How does a small helical protein hold a surface made largely of loops and strands, where histidines, charged side chains and exposed backbone lie among hydrophobic patches? Burying a polar group costs it its water, so a binder must offer something in return. That is the problem posed by our target, a DUF1893 domain-containing protein from Candidatus Faecousia sp.

The target sequence: MNPRKNDFERAVSLLHRDGYTCVLCDRDRVLTSREHGLTPLIRLLDTNESLQDMAAADHLIGRAAALLLLAAGVKAVYGEVMSEEAHRLLSDAGLCVEYGTLVPEILNRAGTAPCPMEQAAAAVTDPAEVLPVLRKAMQELQKQ

We start from this 64-residue minibinder: MSEDDKMLIKLIEKVKTTKDAPQSEVQYLKILLDQLQKNPGDEELKKKFENYIQGNFKEYVPNQ

This is the structural model for those sequences.
């Protein structure tokens, strides 16, 4: 399927402007962030604001981000860099998925191991259970 | 490889290795660098980096 969606195209276009790292769009809303990592997704999921049926575009989408996006009910996803597992999870769930570059995994700064948030998500299989795990991991990283 | 491409690659390396680069973005910048080295003159890749740097790391944008 080669669909064209106004919300998806807008999210991808905005991702490439003004240093945005994360953009979500639906018919009525445009949500943008320059925060890095999983911060914008975790923050949005902690609010009353629904992300259901939105299109999301982000610089880096690994398994942790994919689980959050699935839990949020997002319907279309673009990642500038996407891990193979994230692509598989999102595609298997029936989302519209595109990427700039597919990589085996999302790595830490040194490139020696999976990034800490990917490590935190490793044991989680149910998207409904991922947010508390990732929130805790993010809070622990921020204490450092 | 053009002089503009060489300058851009140097900027990516500088941003990628400083403490100002967010750790969550280092892999993104590494991928852009690899792609620019493999595809010199790719204007879409240059635009992605320039937009990111101008929004987040303005001090690294070279003066002409």
């Amino acid at each position: 399927m080669n669909p064209r969606k106004n919300d998806f195209e807008r999210a991808v276009s905005l991702l490439h402007r003004d240093g945005y790292t994360c953009v979500l769009c639906d018919r009525d809303r445009v949500l943008t962030s320059r925060e890095h990592g999983l911060t914008p997704l975790i923050r949005l999921l902690d609010t009353n604001e629904s992300l259901q049926d939105m299109a999301a575009a982000d610089h880096l989408i690994g398994r942790a981000a994919a689980l959050l996006l699935l839990a949020a009910g997002v319907k279309a996803v673009y990642g500038e860099v996407m891990s193979e597992e994230a692509h598989r999870l999102l595609s298997d769930a029936g989302l519209c998925v595109e990427y700039g570059t597919l990589v085996p995994e999302i790595l830490n700064r040194a490139g020696t191991a999976p990034c800490p948030m990917e490590q935190a998500a490793a044991a989680v299989t149910d998207p409904a259970e991922v947010l508390p795990v990732l929130r805790k991991a993010m809070q622990e990283l921020q204490k450092q | 490889m053009s002089e503009d491409d060489k300058m851009l690659i140097k900027l990516i390396e500088k941003v990628k290795t400083t403490k100002d680069a967010p750790q969550s973005e280092v892999q993104y910048l590494k991928i852009l660098l690899d792609q620019l080295q493999k595809n010199p003159g790719d204007e879409e890749l240059k635009k992605k980096f320039e937009n990111y740097i101008q929004g987040n790391f303005k001090e690294y944008v070279p003066n002409q």

Every structure and outcome here is a model's prediction, presumably sensible but never measured. Substitutions are always in the binder, and each variant builds on the best so far, our working design.

## S24G/E25D/Y52T

We begin with S24G/E25D/Y52T, which is predicted to strengthen binding. In the loop before helix 2, G24 gives up serine's hydrogen bond to the backbone of target G37. E25 lay against target H36 and H59, bonding to the latter; the shorter D25 bonds to H36. On helix 3, T52 sheds most of tyrosine's contact with those histidines. Smaller side chains may let the binder settle differently, though none can be credited alone. We keep all three.

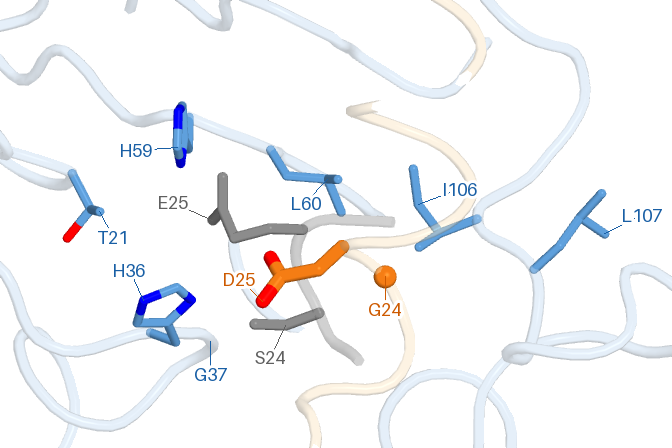
E25D and S24G near target H36, G37 and H59, with old side chains gray, new ones orange and target residues blue. Each close-up shows one of several predicted models, with close polar atoms joined by dashes; the description keeps to bonds found in a majority of the models.

## K16V/Q27W/F57N

With K16V/Q27W/F57N, the modelled interaction gets much weaker, and the binder finds no reliable placement. Q27 had hydrogen-bonded to the backbone of target E105 and L107, which tryptophan probably cannot reproduce. But K16 also touched target R109, and F57 target H36, so the cause is uncertain.

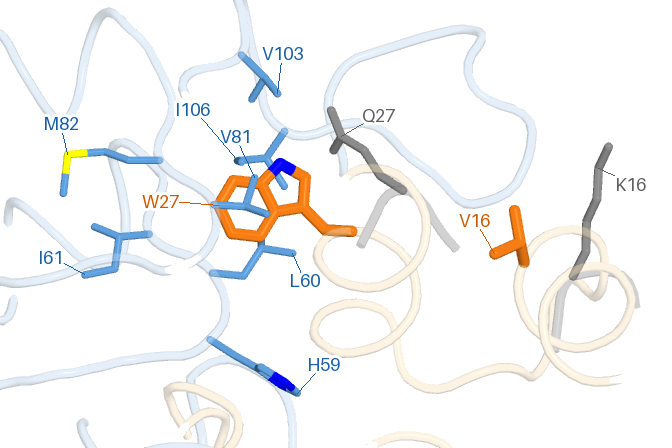
Q27W and K16V laid onto the earlier design's pose, near target L60, V81 and I106.

## A21D/Q27F/Y28K

A21D/Q27F/Y28K is expected to be a far weaker binder, with no convincing complex. Phenylalanine lacks the amide of Q27, while lysine puts a charge where Y28 spread its ring over target H59, E80 and V81. Either could plausibly disrupt the interface.

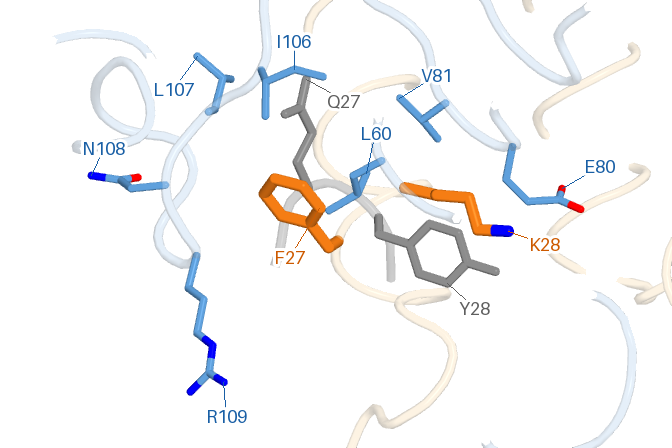
Q27F and Y28K beside target E80, V81 and L107.

## Q23P/I31V/N56Y

Q23P/I31V/N56Y is computed to be favorable. P23 trades a hydrogen bond to the backbone of target R109 for a nonpolar seat on target C115, P116 and L141. V31 preserves contact with target V81 and T101. Where N56 touched target T21 and bonded through its backbone to H36, Y56 lies against target H36 and hydrogen-bonds to H59. The added packing may explain the gain, and this becomes the working design.

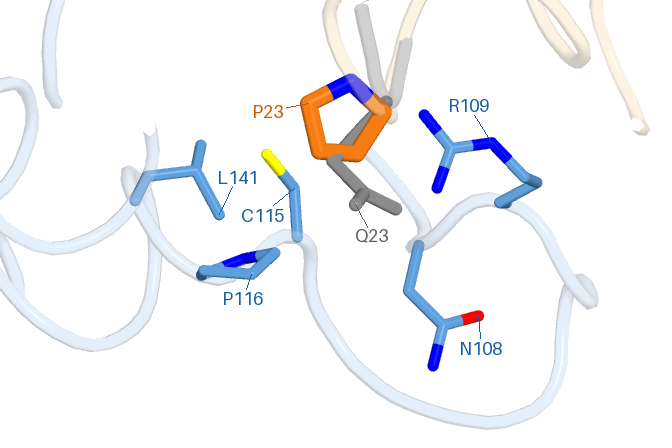
Q23P with target R109, C115, P116 and L141.

## A21I

A21I is predicted to be harmless, without helping. This loop residue bonds to target R109 through its backbone, which isoleucine offers just as alanine does. We stay with alanine.

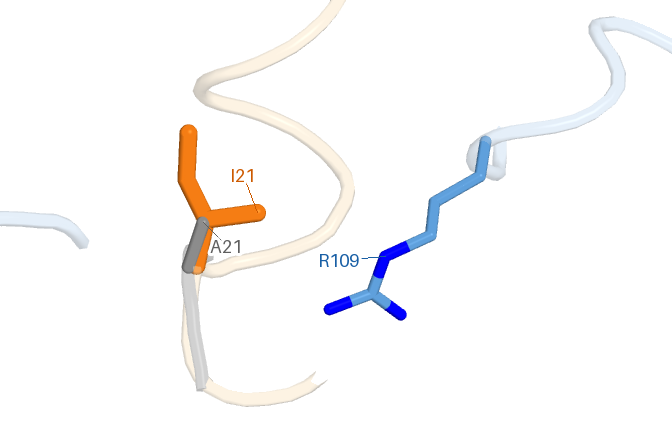
A21I beside target R109.

## E3L/L11M/D25E

Next comes E3L/L11M/D25E, predicted to weaken binding. The longer E25 reaches the backbone of target G37 and keeps the bond to target H59, but loses aspartate's bond to target H36. Meanwhile, binder Y56 loses its bond to H59, and binder F49 leaves target E80. Neither helix 1 position touches the target consistently, and we cannot separate the three effects.

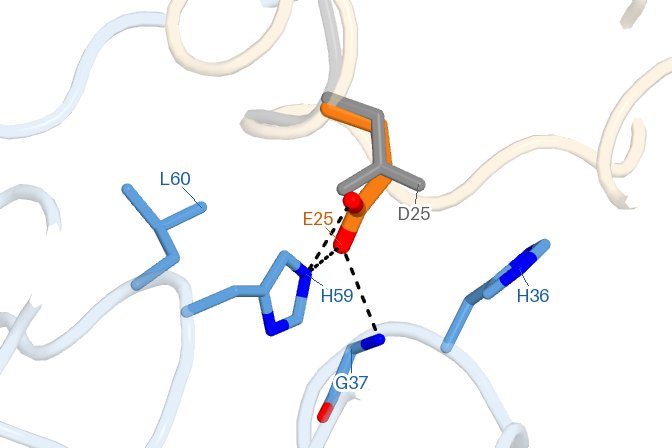
D25E among target H36, G37 and H59.

## K16W/P22Q/V26Q

K16W/P22Q/V26Q is computed to be strongly unfavorable, leaving no dependable bound structure. K16 only grazed the target, but P22 rested on target H36 and G37, and V26 on target R109. Flexible, polar glutamines may replace those compact side chains poorly.

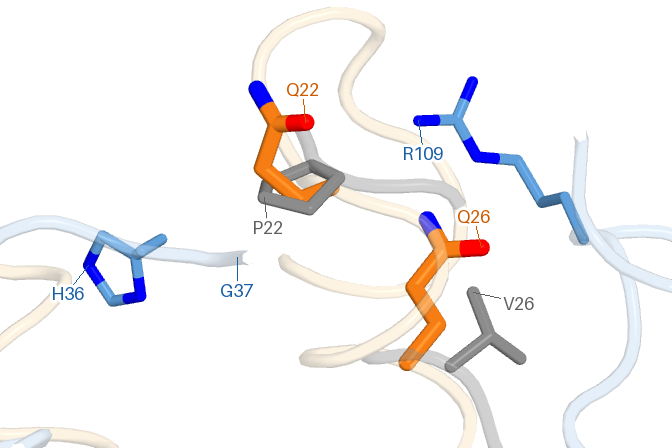
P22Q and V26Q with target H36, G37 and R109.

## D25N/V31L/E59L

The modelled interaction weakens sharply with D25N/V31L/E59L, and the binder's position becomes uncertain. Two binder acids near target H36 disappear, while leucine changes the shape presented to target V81 and T101. Charge, fit or both could be responsible.

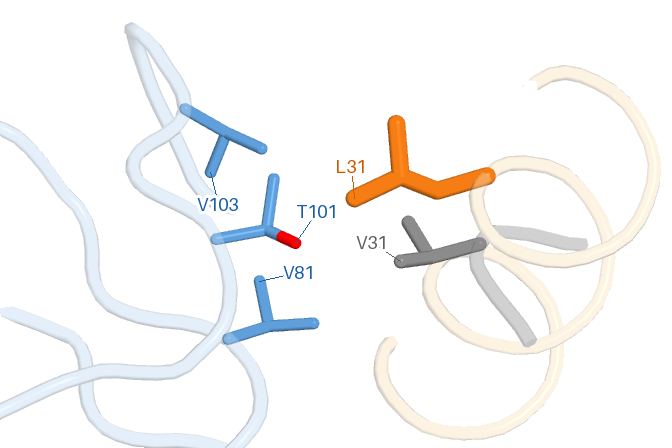
V31L against target V81, T101 and V103.

## P23Q/F49H/N51S

P23Q/F49H/N51S leaves predicted binding about the same. Q23 exchanges some of proline's nonpolar contacts for hydrogen bonds to target R109. H49 touches target E80 as phenylalanine did, and S51 adds bonds to the backbone of target D18 and G19. Extra hydrogen bonds bring no net gain, perhaps because they merely replace bonds to water. The working design stands.

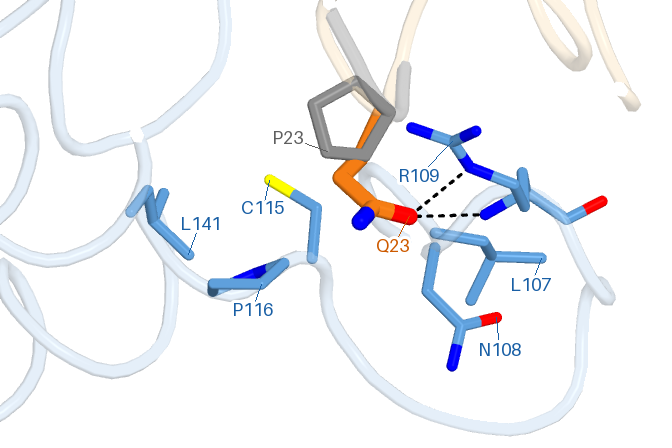
P23Q near target N108, R109 and P116.

## Q27I/F49H/T52Q

Q27I/F49H/T52Q is predicted to be very harmful, and no trustworthy docking emerges. F49H was just tolerated in other company, and T52 made little contact. Suspicion therefore falls on I27, whose side chain cannot hydrogen-bond to the target backbone, though the larger Q52 may contribute.

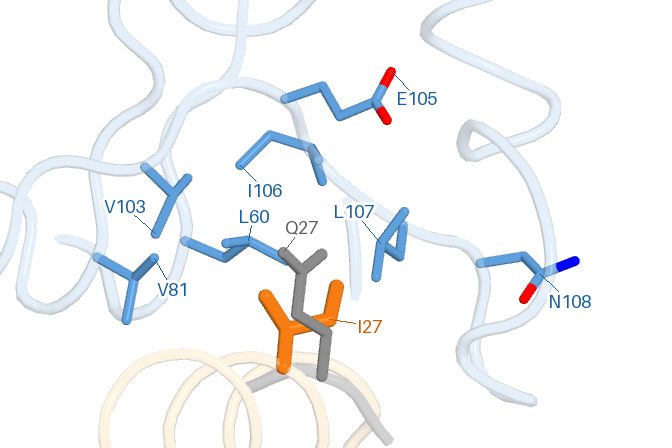
Q27I with target E105, I106 and L107.

## E3L/T17E/D25E

With E3L/T17E/D25E, the modelled interaction gets stronger. E25 again bonds to target H59 and the backbone of G37, but this time binder Y56 and F49 keep their contacts. The only difference from the earlier E3L/L11M/D25E is T17E in place of L11M. Neither position makes lasting target contact, so helix 1 may act indirectly, through folding or charge. We carry all three forward.

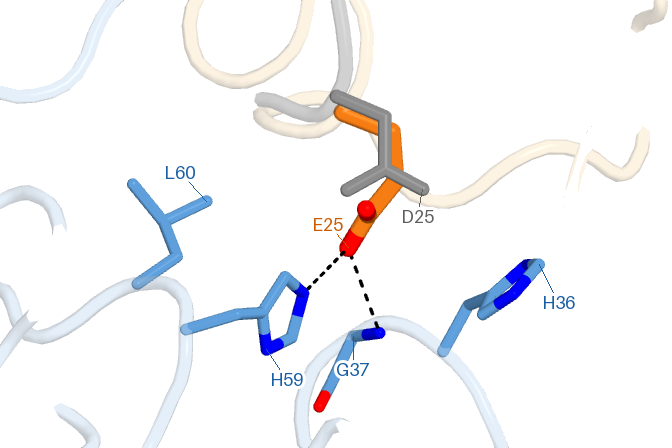
D25E beside target H36, G37, H59 and L60.

## E25S/V26Y/Y56S

E25S/V26Y/Y56S is predicted to weaken binding greatly. S25 loses glutamate's hold on the target, and S56 makes only bonds involving backbone, so both hydrogen bonds to target H59 vanish. Y26 meets target A110 and G111, where valine met R109. Serine seems too short to engage the histidines as before.

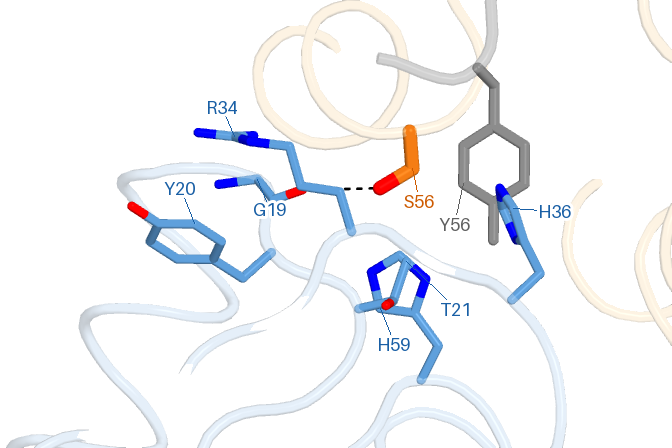
Y56S near target G19, H36 and H59.

## N51Y

N51Y alone is computed to be highly unfavorable. Asparagine's bond to the backbone of target R17 gives way to a ring against target D18 and G19. Elsewhere, binder E25 and Y56 each lose a hydrogen bond, and F49 leaves target E80. The added bulk probably shifts helix 3.

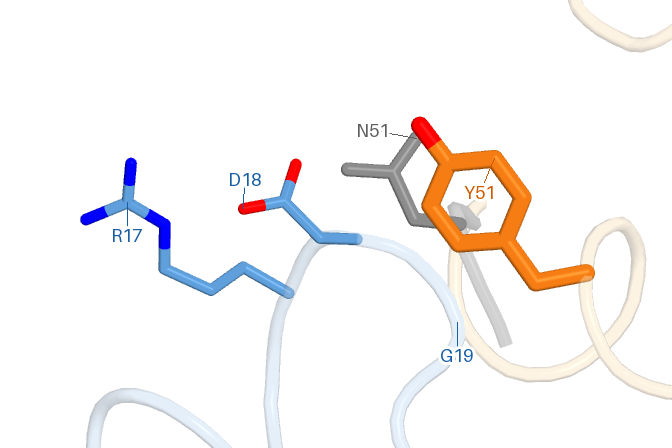
N51Y beside target R17, D18 and G19.

## Q35F

Q35F is expected to make a much weaker binder, with no credible bound arrangement. On helix 2, Q35 hydrogen-bonded to target T101. Yet an earlier improvement lost that same bond, so the bulky hydrophobic ring is the likelier problem.

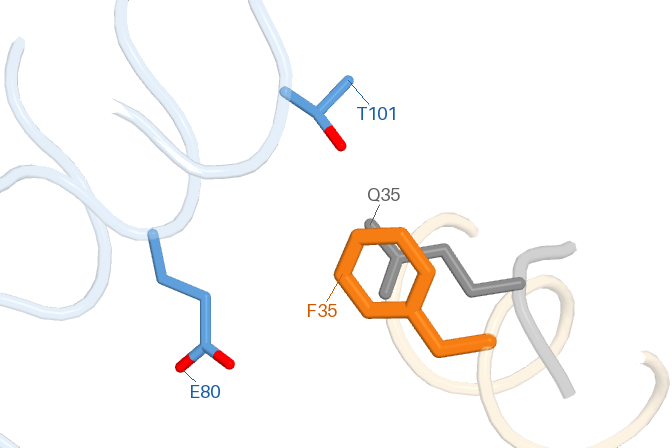
Q35F with target E80 and T101.

## T18S

T18S is predicted to be helpful. Removing a methyl group preserves this loop residue's backbone bond to target R109, while binder K19 and Q35 lose their bonds to target R109 and T101, respectively. The contacts do not explain the gain. S18 joins the working design.

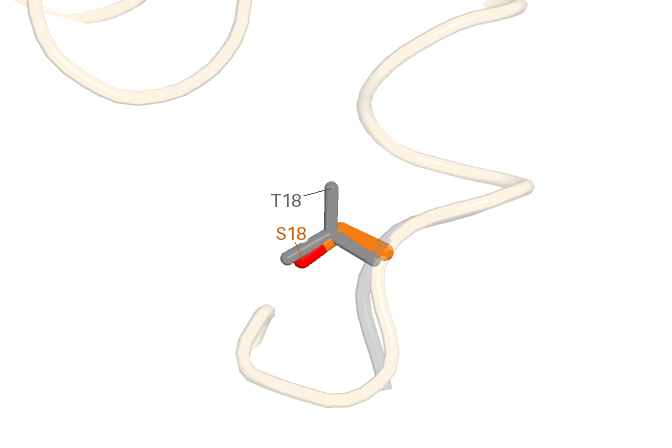
T18S, with no target residue close enough to be drawn.

## A21G/Q27N/F49S

For A21G/Q27N/F49S, the modelled interaction gets far weaker. G21 keeps its backbone bond to target R109. N27, one carbon shorter than glutamine, still bonds to the backbone of target L107 but misses E105, and S49 abandons phenylalanine's contacts with target H16 and E80. Binder E25 and Y28 also lose contacts, suggesting a wider loosening.

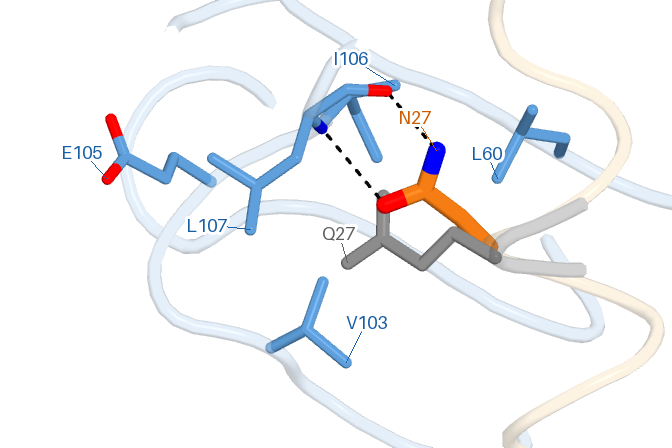
Q27N near target E105, I106 and L107.

## What this target wants

The best design is the one reached with T18S, and it is expected to bind far more strongly than the start. It carries E3L/T17E/T18S/Q23P/S24G/I31V/Y52T/N56Y, with position 25 back to glutamate.

Its sequence: MSLDDKMLIKLIEKVKESKDAPPGEVQYLKVLLDQLQKNPGDEELKKKFENTIQGYFKEYVPNQ

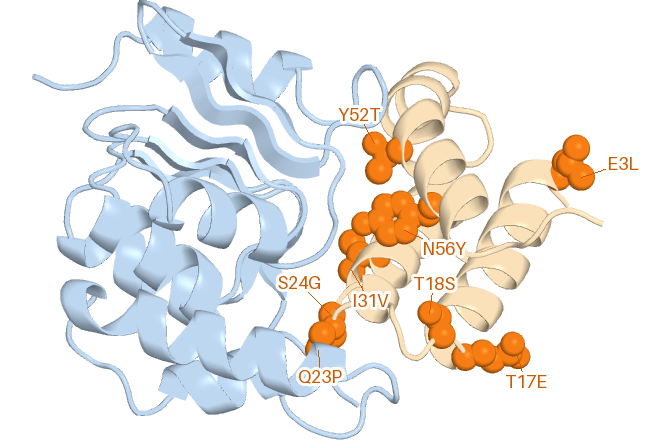
The final complex, with the target pale blue, the binder pale orange and side chains that differ from the start as orange spheres.

The predictions favor a binder loop that offers backbone at 18 and 21 to target R109, with P22 against target H36 and G37. Position 23 accepts proline for packing, though a variant with glutamine fares similarly.

On helix 2, they favor an acid at 25 for the target's histidines, glutamine at 27 to reach the backbone of target E105 and L107, tyrosine at 28 across the mixed surface around target L60 and E80, and compact valines at 26 and 31. On helix 3, they favor a ring at 49 against target E80 and tyrosine at 56 for target H36 and H59.

The clearest things to avoid are tyrosine at 51 and phenylalanine at 35, each predicted to be very harmful on its own. Every variant that replaces Q27 or removes the acid at 25 also fares badly, although that lesson, like most of these preferences, comes from substitutions made together.